The starting design is an 84-residue minibinder that lays two helices across rat fibroblast growth factor 1. The helices cover a patch of aromatic and aliphatic side chains on the target's strands, while the binder's acidic N-terminal loop reaches toward a cluster of lysines and arginine. Nothing here is measured: structures and outcomes alike are computed predictions.

Target sequence: FNLPLGNYKKPKLLYCSNGGHFLRILPDGTVDGTRDRSDQHIQLQLSAESAGEVYIKGTETGQYLAMDTEGLLYGSQTPNEECLFLERLEENHYNTYTSKKHAEKNWFVGLKKNGSCKRGPRTHYGQKAILFLPLPVSSD

Starting binder sequence: NSSPDDENEPVTPKQNIALTLAAFLFLRGLRELRPSRSSYFRFFESAEQLAKEAVDAAEDPEALLSEEGKEALYQRFVEIMRAQ

Predicted complex (target, then binder):
Amino acid sequence: FNLPLGNYKKPKLLYCSNGGHFLRILPDGTVDGTRDRSDQHIQLQLSAESAGEVYIKGTETGQYLAMDTEGLLYGSQTPNEECLFLERLEENHYNTYTSKKHAEKNWFVGLKKNGSCKRGPRTHYGQKAILFLPLPVSSD
Amino acid sequence: NSSPDDENEPVTPKQNIALTLAAFLFLRGLRELRPSRSSYFRFFESAEQLAKEAVDAAEDPEALLSEEGKEALYQRFVEIMRAQ
């Protein structure tokens, strides 16, 4: 049993080391990754629903990261059951996020090296594409 | 579609050690060296490169994960970042 104890007081960047992209939720609901550190849509507020269960919300648009029944990531205007992710701190210090609604399928949040989203069915434990580092927004 | 599916293979145990060390160097370096956000990608790339080199050169890569191994590697990382 492994419960992450992340600091949710401040917004974060979710950095995917697979291609060096920050997870982004665009105003039209598209989810992808960008290397542009000044992008307005990469600042994310994580909030715990319960231990190990989080919502991931873009602070600019207020949209929640969600995964649909096909395993496609999207931005949702309202929090719903497709917006809950199981956050796990892996032994290698990276975080992974799996869809709670589709937990039996082990569908991960993942970014390809080119910054596009990996569909849930194409994700697997052990891939680099599913590994994220939560980073502070401000370096101060 | 050459780039999207190249990450389907699982990382090897040796690659996972390198990823682990890279995350360690990067996260500790962010806390202690406080680089600007504009340099996060390059900062991580430097940590990743050092971790890969250390793992490739080691007779026993798993020994790098010890507290002593991680400390020595971090001090090397600090030296590299200060020389830039």

On the binder's first helix, Leu19 and Ala23 rest against target Tyr94, and Phe26 against target Leu133 and Leu135. From the second helix, Phe41 and Phe44 meet target Tyr15. Each step makes one substitution in the incumbent, the best design so far.

The first step, E9A, trims a loop glutamate that has no lasting contact with the target. The variant is predicted to bind about as well as the start. Ala9 only grazes target Gln127, and the missing carboxylate was presumably contributing little. The starting design remains the incumbent.

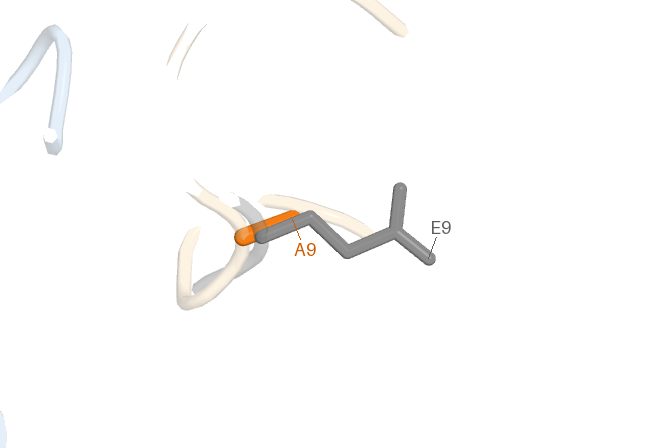
E9A is shown with the old side chain gray and the new one orange; target residues, blue in the close-ups, are too distant to be drawn here. Dashes in these pictures mark polar contacts in a single prediction; the description keeps to bonds found in a majority of the models.

N8Y puts an aromatic ring in place of a loop asparagine that hydrogen-bonds to target Lys118. The modelled complex is about as tight as the incumbent's, and the substitution is not kept. Tyr8 leans on target Arg122, the pose shifts, and binder Glu7 forms a salt bridge to target Lys118. The loop seems to trade one set of interactions for another of similar worth.

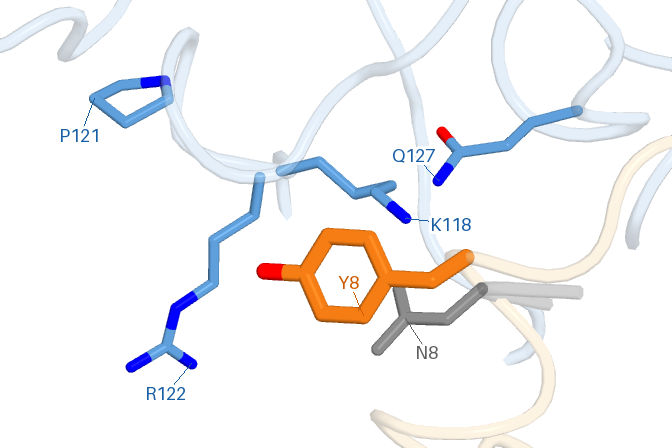
N8Y is shown with target Lys118, Pro121, Arg122 and Gln127.

S38E changes a second-helix serine whose backbone hydrogen-bonds to target Arg37. It yields a binder expected to grip about as firmly as the incumbent, so serine stays. Glu38 keeps the same backbone bond and forms no salt bridge with the arginine, which may be why the added charge makes little difference.

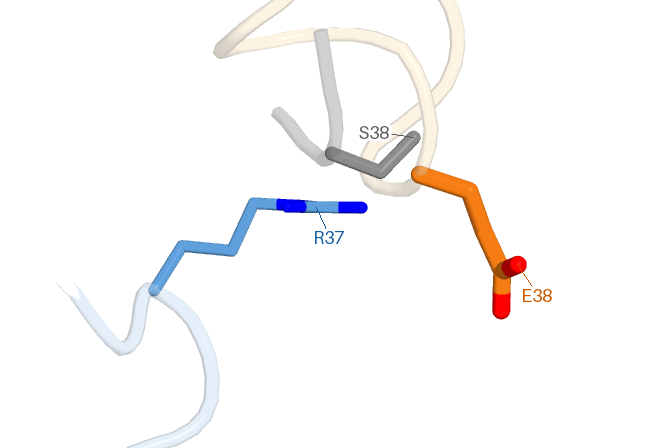
S38E is shown beside target Arg37.

F41V shrinks a second-helix ring that lies against target Tyr15 and Gly20. Carrying it, the binder is predicted to bind much like the incumbent, which holds its place. The pose shifts, Val41 settles against target Phe22, and binder Asp5 pairs with target Lys113. These adjustments may make up for the lost ring.

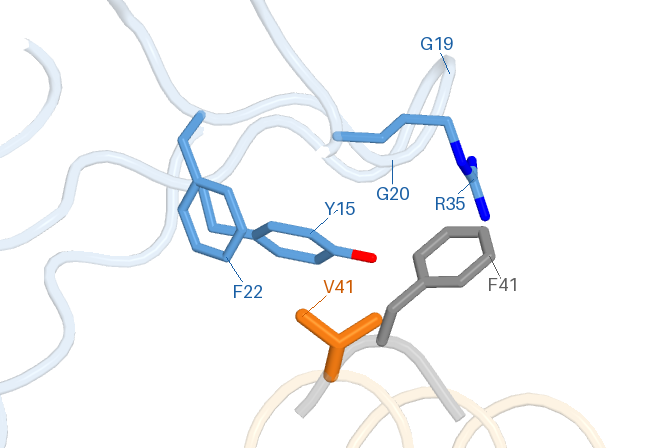
F41V is shown among target Tyr15, Gly19, Gly20, Phe22 and Arg35.

N8D returns to the asparagine that bonds to target Lys118, keeping its shape and adding a negative charge. This variant is predicted to bind better, and it becomes the incumbent. Asp8 forms salt bridges with target Lys118 and Arg122, and its backbone hydrogen-bonds to target Gln127. Charge complementarity is the likely reason, since a carboxylate offers this basic cluster something neither asparagine nor tyrosine can.

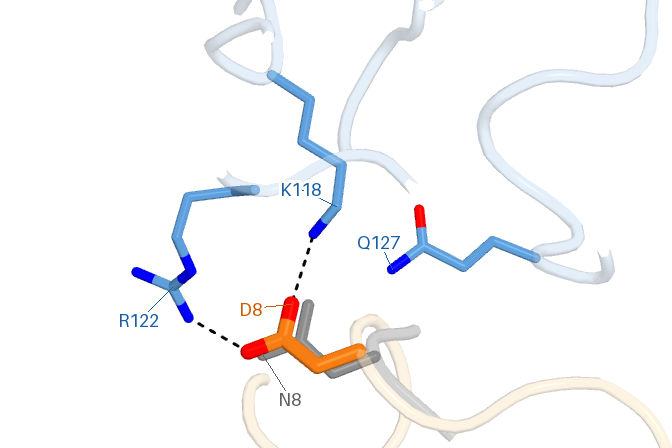
N8D is shown with target Lys118, Arg122 and Gln127.

With Asp8 in place, binder Phe41 lies against target Gly19, Gly20 and Arg35, and F41M swaps it for a flexible chain. The computed complex is probably less tight than the incumbent's, so phenylalanine stays. Met41 still reaches target Gly20 and Arg35 but leaves Gly19. Valine was tolerated here, albeit before N8D and with a shifted pose, so a simple need for a ring does not explain the result.

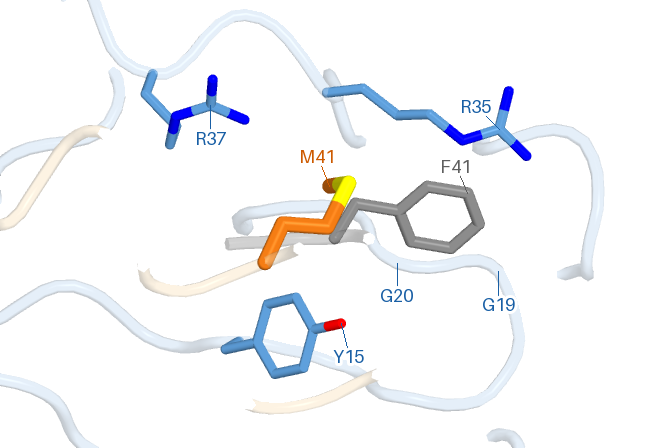
F41M is shown among target Tyr15, Gly19, Gly20, Arg35 and Arg37.

L27M replaces a first-helix leucine that just brushes target Leu135. It yields a binder whose predicted grip is probably weaker, and it is set aside. Met27 reaches target Phe1, while binder Glu7 loses its hydrogen bond to target Asn18 and binder Thr20 comes away from target Asn92. A contact with the target's N-terminal tip may be poor compensation for those losses.

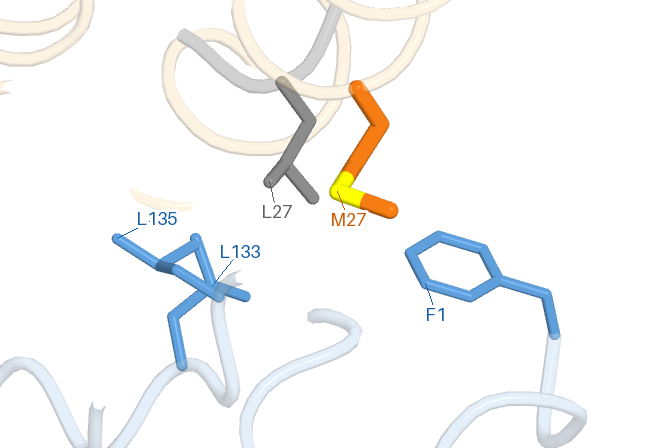
L27M is shown with target Phe1, Leu133 and Leu135.

E7L removes a loop glutamate that, in the incumbent, lies along target Lys112 and Lys113 and hydrogen-bonds to target Asn18 and the Lys113 backbone. With leucine there, the binder probably binds worse in the prediction, and Glu7 is retained. Leu7 finds no stable partner, although binder Asp5 and Asp6 take up target Lys113 and Asn18, respectively. A hydrocarbon side chain seems ill suited to this polar, positively charged surface.

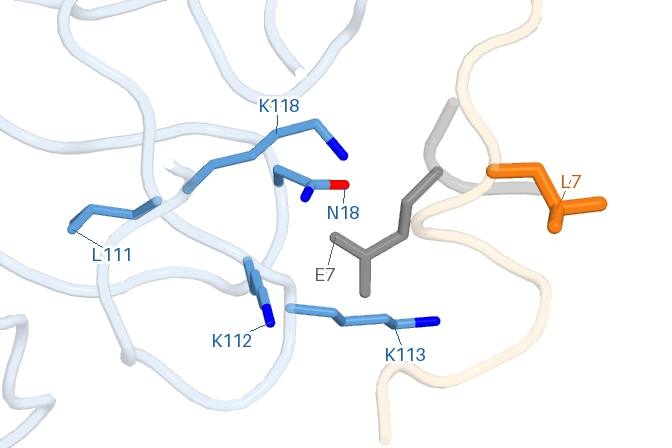
E7L is shown with target Asn18, Leu111, Lys112, Lys113 and Lys118.

F26E puts a charge where a first-helix ring touches target Tyr15, Leu133 and Leu135. Predicted binding comes out about the same, leaving the incumbent unchanged. Glu26 only skims target Tyr94 and Leu133, but binder Leu27 moves onto target His93 and Leu133, and binder Phe44 onto target Leu135. Other side chains can apparently cover the hydrophobic patch when the ring is gone.

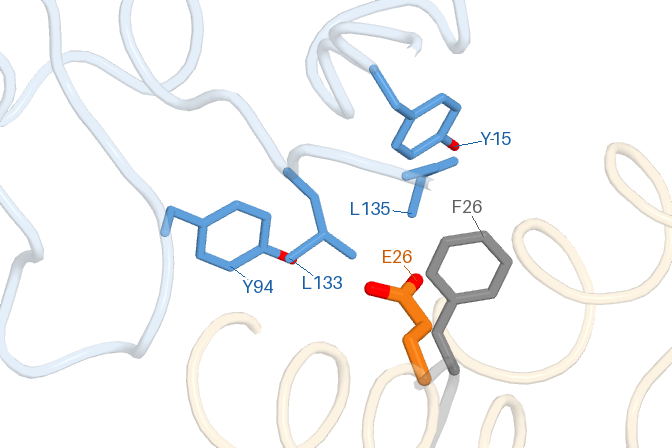
F26E is shown with target Tyr15, Tyr94, Leu133 and Leu135.

V11S alters a loop valine whose main chain hydrogen-bonds to the main chain of target Gly126. The complex is predicted to be far weaker than the incumbent's, and valine stays. The variant cannot be placed reliably on the target, so there are no new contacts to interpret. Serine could in principle make the same backbone bond, which suggests that valine's branched, nonpolar side chain helps hold the loop in position.

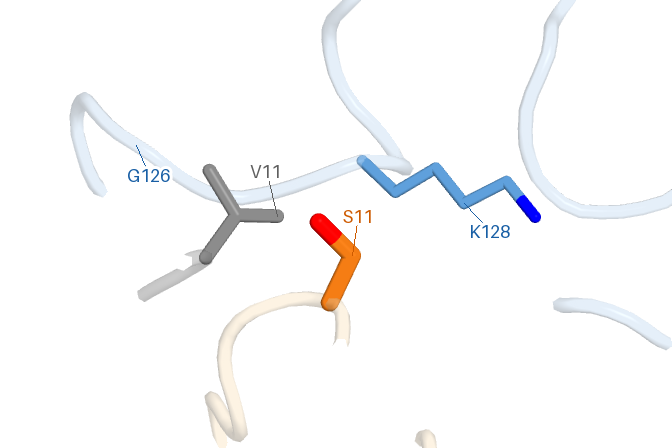
V11S is shown with target Gly126 and Lys128.

D8Q puts a longer, neutral amide in place of the aspartate that pairs with target Lys118 and Arg122 and bonds through its backbone to target Gln127. The resulting binder is expected to grip less firmly, so Asp8 is kept. Gln8 hydrogen-bonds to target Gln127, but the salt bridges vanish, the pose shifts, and binder Glu7 loses its bonds to target Asn18 and Lys113. This again points to charge as the useful property at position 8.

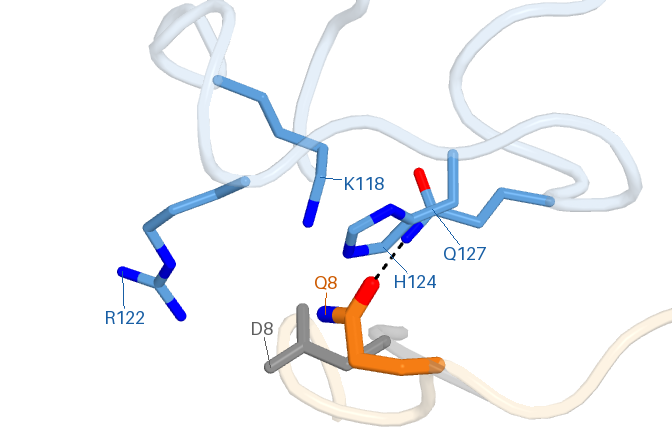
D8Q is shown with target Lys118, Arg122, His124 and Gln127.

N16H changes a first-helix asparagine that hydrogen-bonds to target Asn92. Carrying histidine, the modelled binder probably binds worse than the incumbent, and the substitution is dropped. His16 makes only glancing contact with that target asparagine. The bulkier ring may be unable to place a donor or acceptor where the small amide does.

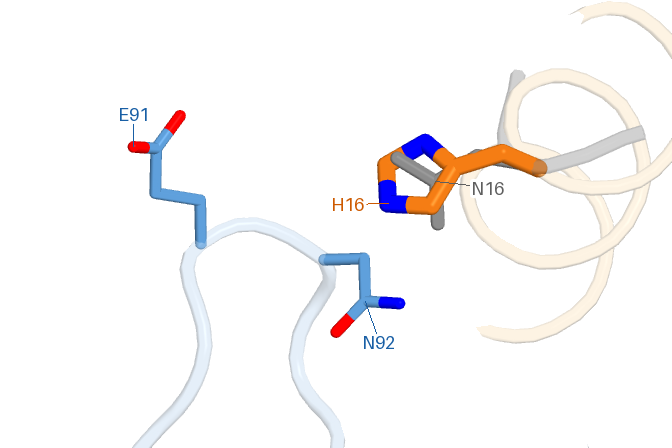
N16H is shown beside target Glu91 and Asn92.

Y40M replaces a second-helix tyrosine resting on target Phe22 and Leu135. The prediction is that this variant probably binds worse, so tyrosine stays. Met40 lies instead against target Pro136 and Ser139, and binder Asp8 loses its salt bridge to target Arg122. Contacts near the target's C-terminal tail may be worth less than a broad ring on the hydrophobic patch.

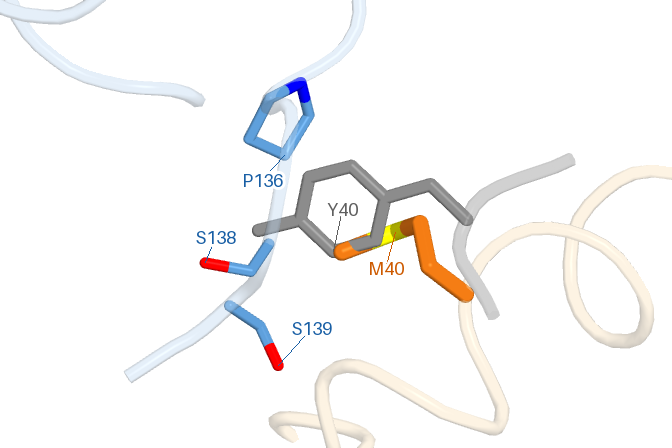
Y40M is shown with target Pro136, Ser138 and Ser139, with the old binder superposed on the new pose.

F26I puts a branched aliphatic side chain in place of the ring that meets target Tyr15, Leu133 and Leu135. The modelled complex is tighter, and the new incumbent carries both Asp8 and Ile26. Ile26 itself contacts only target Leu133, but binder Ala23 and Leu27 now join it there, and binder Leu30 reaches target Leu135. A smaller residue plausibly lets the helix seat more closely, while isoleucine, unlike glutamate, keeps the surface nonpolar.

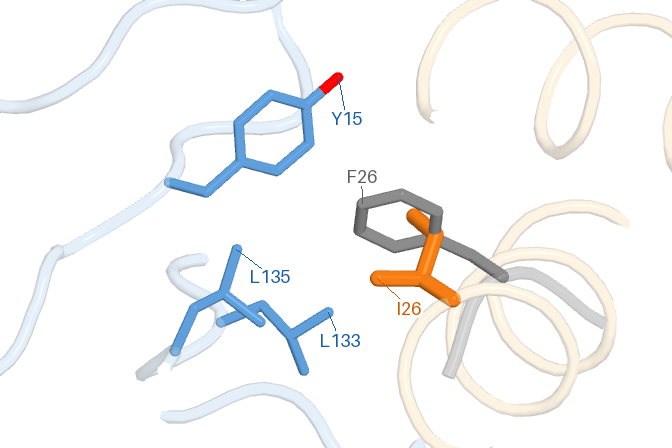
F26I is shown with target Tyr15, Leu133 and Leu135.

I26W exchanges that isoleucine, seated on target Leu133, for the largest aromatic side chain. It yields a binder predicted to hold the target less firmly, so Ile26 stays. Trp26 spreads over target Leu5, Leu133, Leu135 and Pro136, but binder Ala23, Leu27 and Leu30 lose the contacts they had just gained. The indole seems to act as a wedge, touching more of the target itself while holding its neighbours off.

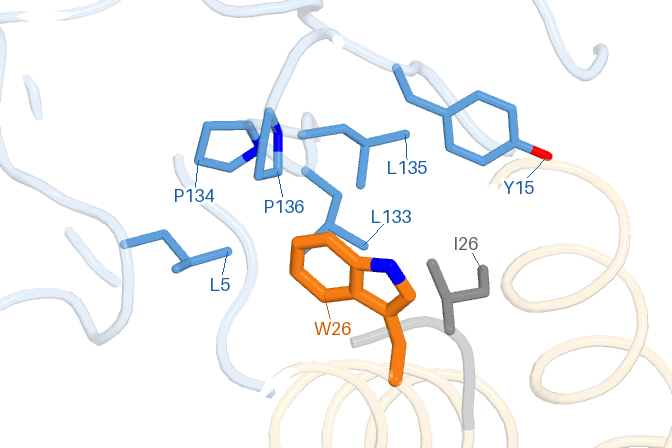
I26W is shown among target Leu5, Tyr15, Leu133, Pro134, Leu135 and Pro136.

D60N neutralizes a loop aspartate with no persistent target contact. With this substitution, the binder is expected to bind like the incumbent, and it is not carried forward. Asn60 has no partner either, consistent with a position outside the interface. The N-terminal loop picks up contacts, including a salt bridge from binder Asp5 to target Lys118, without evident benefit.

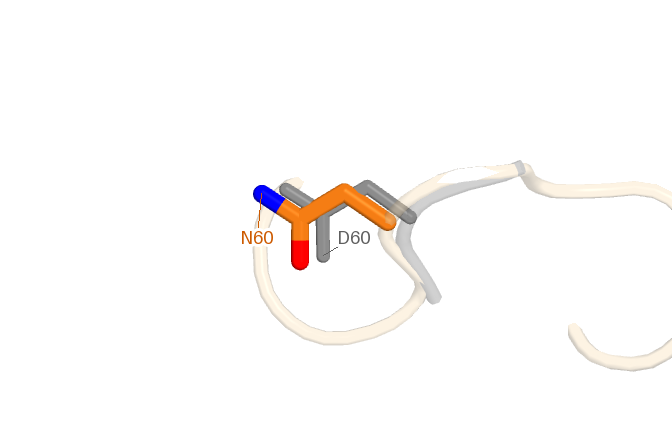
D60N is shown with no target residue near enough to be drawn.

D6E lengthens an acidic loop residue that has no settled hold on the target in the incumbent. Here the computed binding is about the same, and Asp6 remains. Glu6 also fails to engage, so the extra reach, with the charge unchanged, appears to offer little.

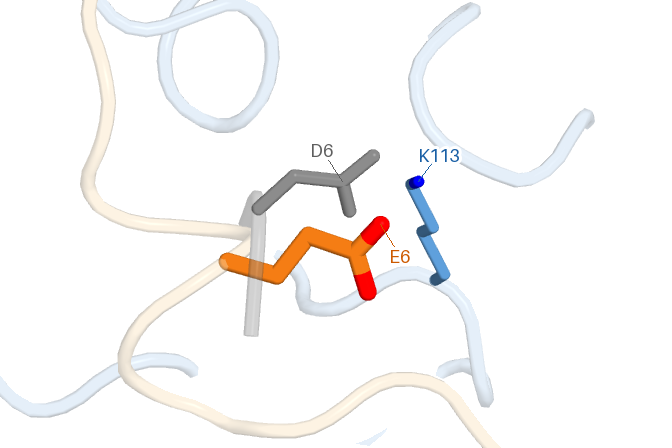
D6E is shown near target Lys113.

F44L reduces a second-helix ring that lies against target Tyr15, Phe22 and Leu135. The complex is predicted to be tighter than the incumbent's, and the substitution is kept. Leu44 stays on target Tyr15 and Phe22 but gives up Leu135, and binder Leu27 comes off target Leu133. The contacts alone do not explain the gain, though leucine may fit more comfortably against the target's aromatic rings.

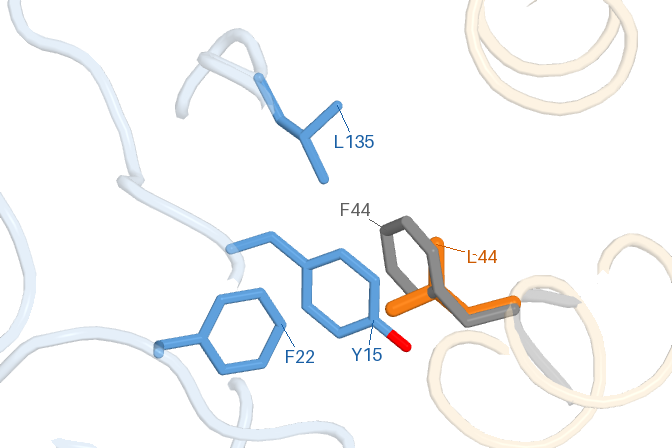
F44L is shown with target Tyr15, Phe22 and Leu135.

The best design overall combines N8D, F26I and F44L. It is predicted to bind far better than the start, and its interface is modelled with confidence.

Final binder sequence: NSSPDDEDEPVTPKQNIALTLAAFLILRGLRELRPSRSSYFRFLESAEQLAKEAVDAAEDPEALLSEEGKEALYQRFVEIMRAQ

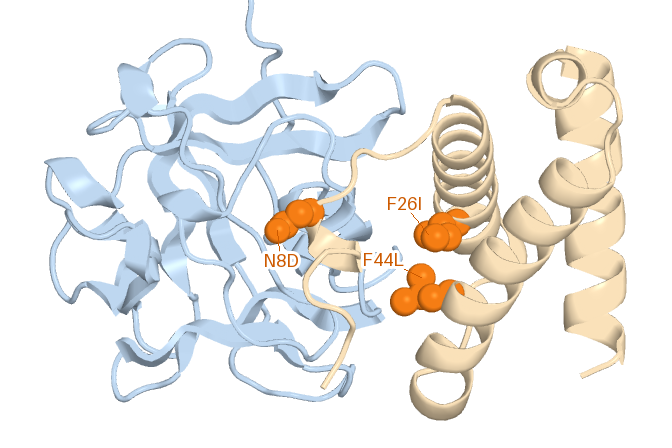
The whole final complex is shown with the target pale blue, the binder pale orange, and the side chains that differ from the start as orange spheres.

Against the target's basic cluster, the predictions favor a loop with well-placed acids: binder Asp8 paired with target Lys118, and binder Glu7 along target Lys112 and Lys113. They also favor valine at binder position 11, which in the final model bonds to the backbone of target Gly126 and rests on target Lys128, and a small amide at position 16 facing target Asn92. Neutral replacements at 7 or 8, serine at 11 and histidine at 16 look best avoided, with the largest penalty at 11 and some doubt at 7 and 16. The substitutions tried at binder positions 6, 9, 38 and 60 make little predicted difference.

On the hydrophobic patch, the predictions favor medium-sized aliphatic side chains at binder positions 26 and 44, with isoleucine on target Leu133 and leucine on target Tyr15 and Phe22. Around them, binder Leu19 and Ala23 cover target Tyr94, binder Leu30 covers target Leu135 and Pro136, and binder Tyr40 and Phe41 meet target Phe22 and Arg35, respectively. Methionine at 27, 40 or 41 is probably unhelpful, and tryptophan at 26 is disfavored. What seems to suit this surface is a side chain that fits while leaving its neighbours room to reach the target.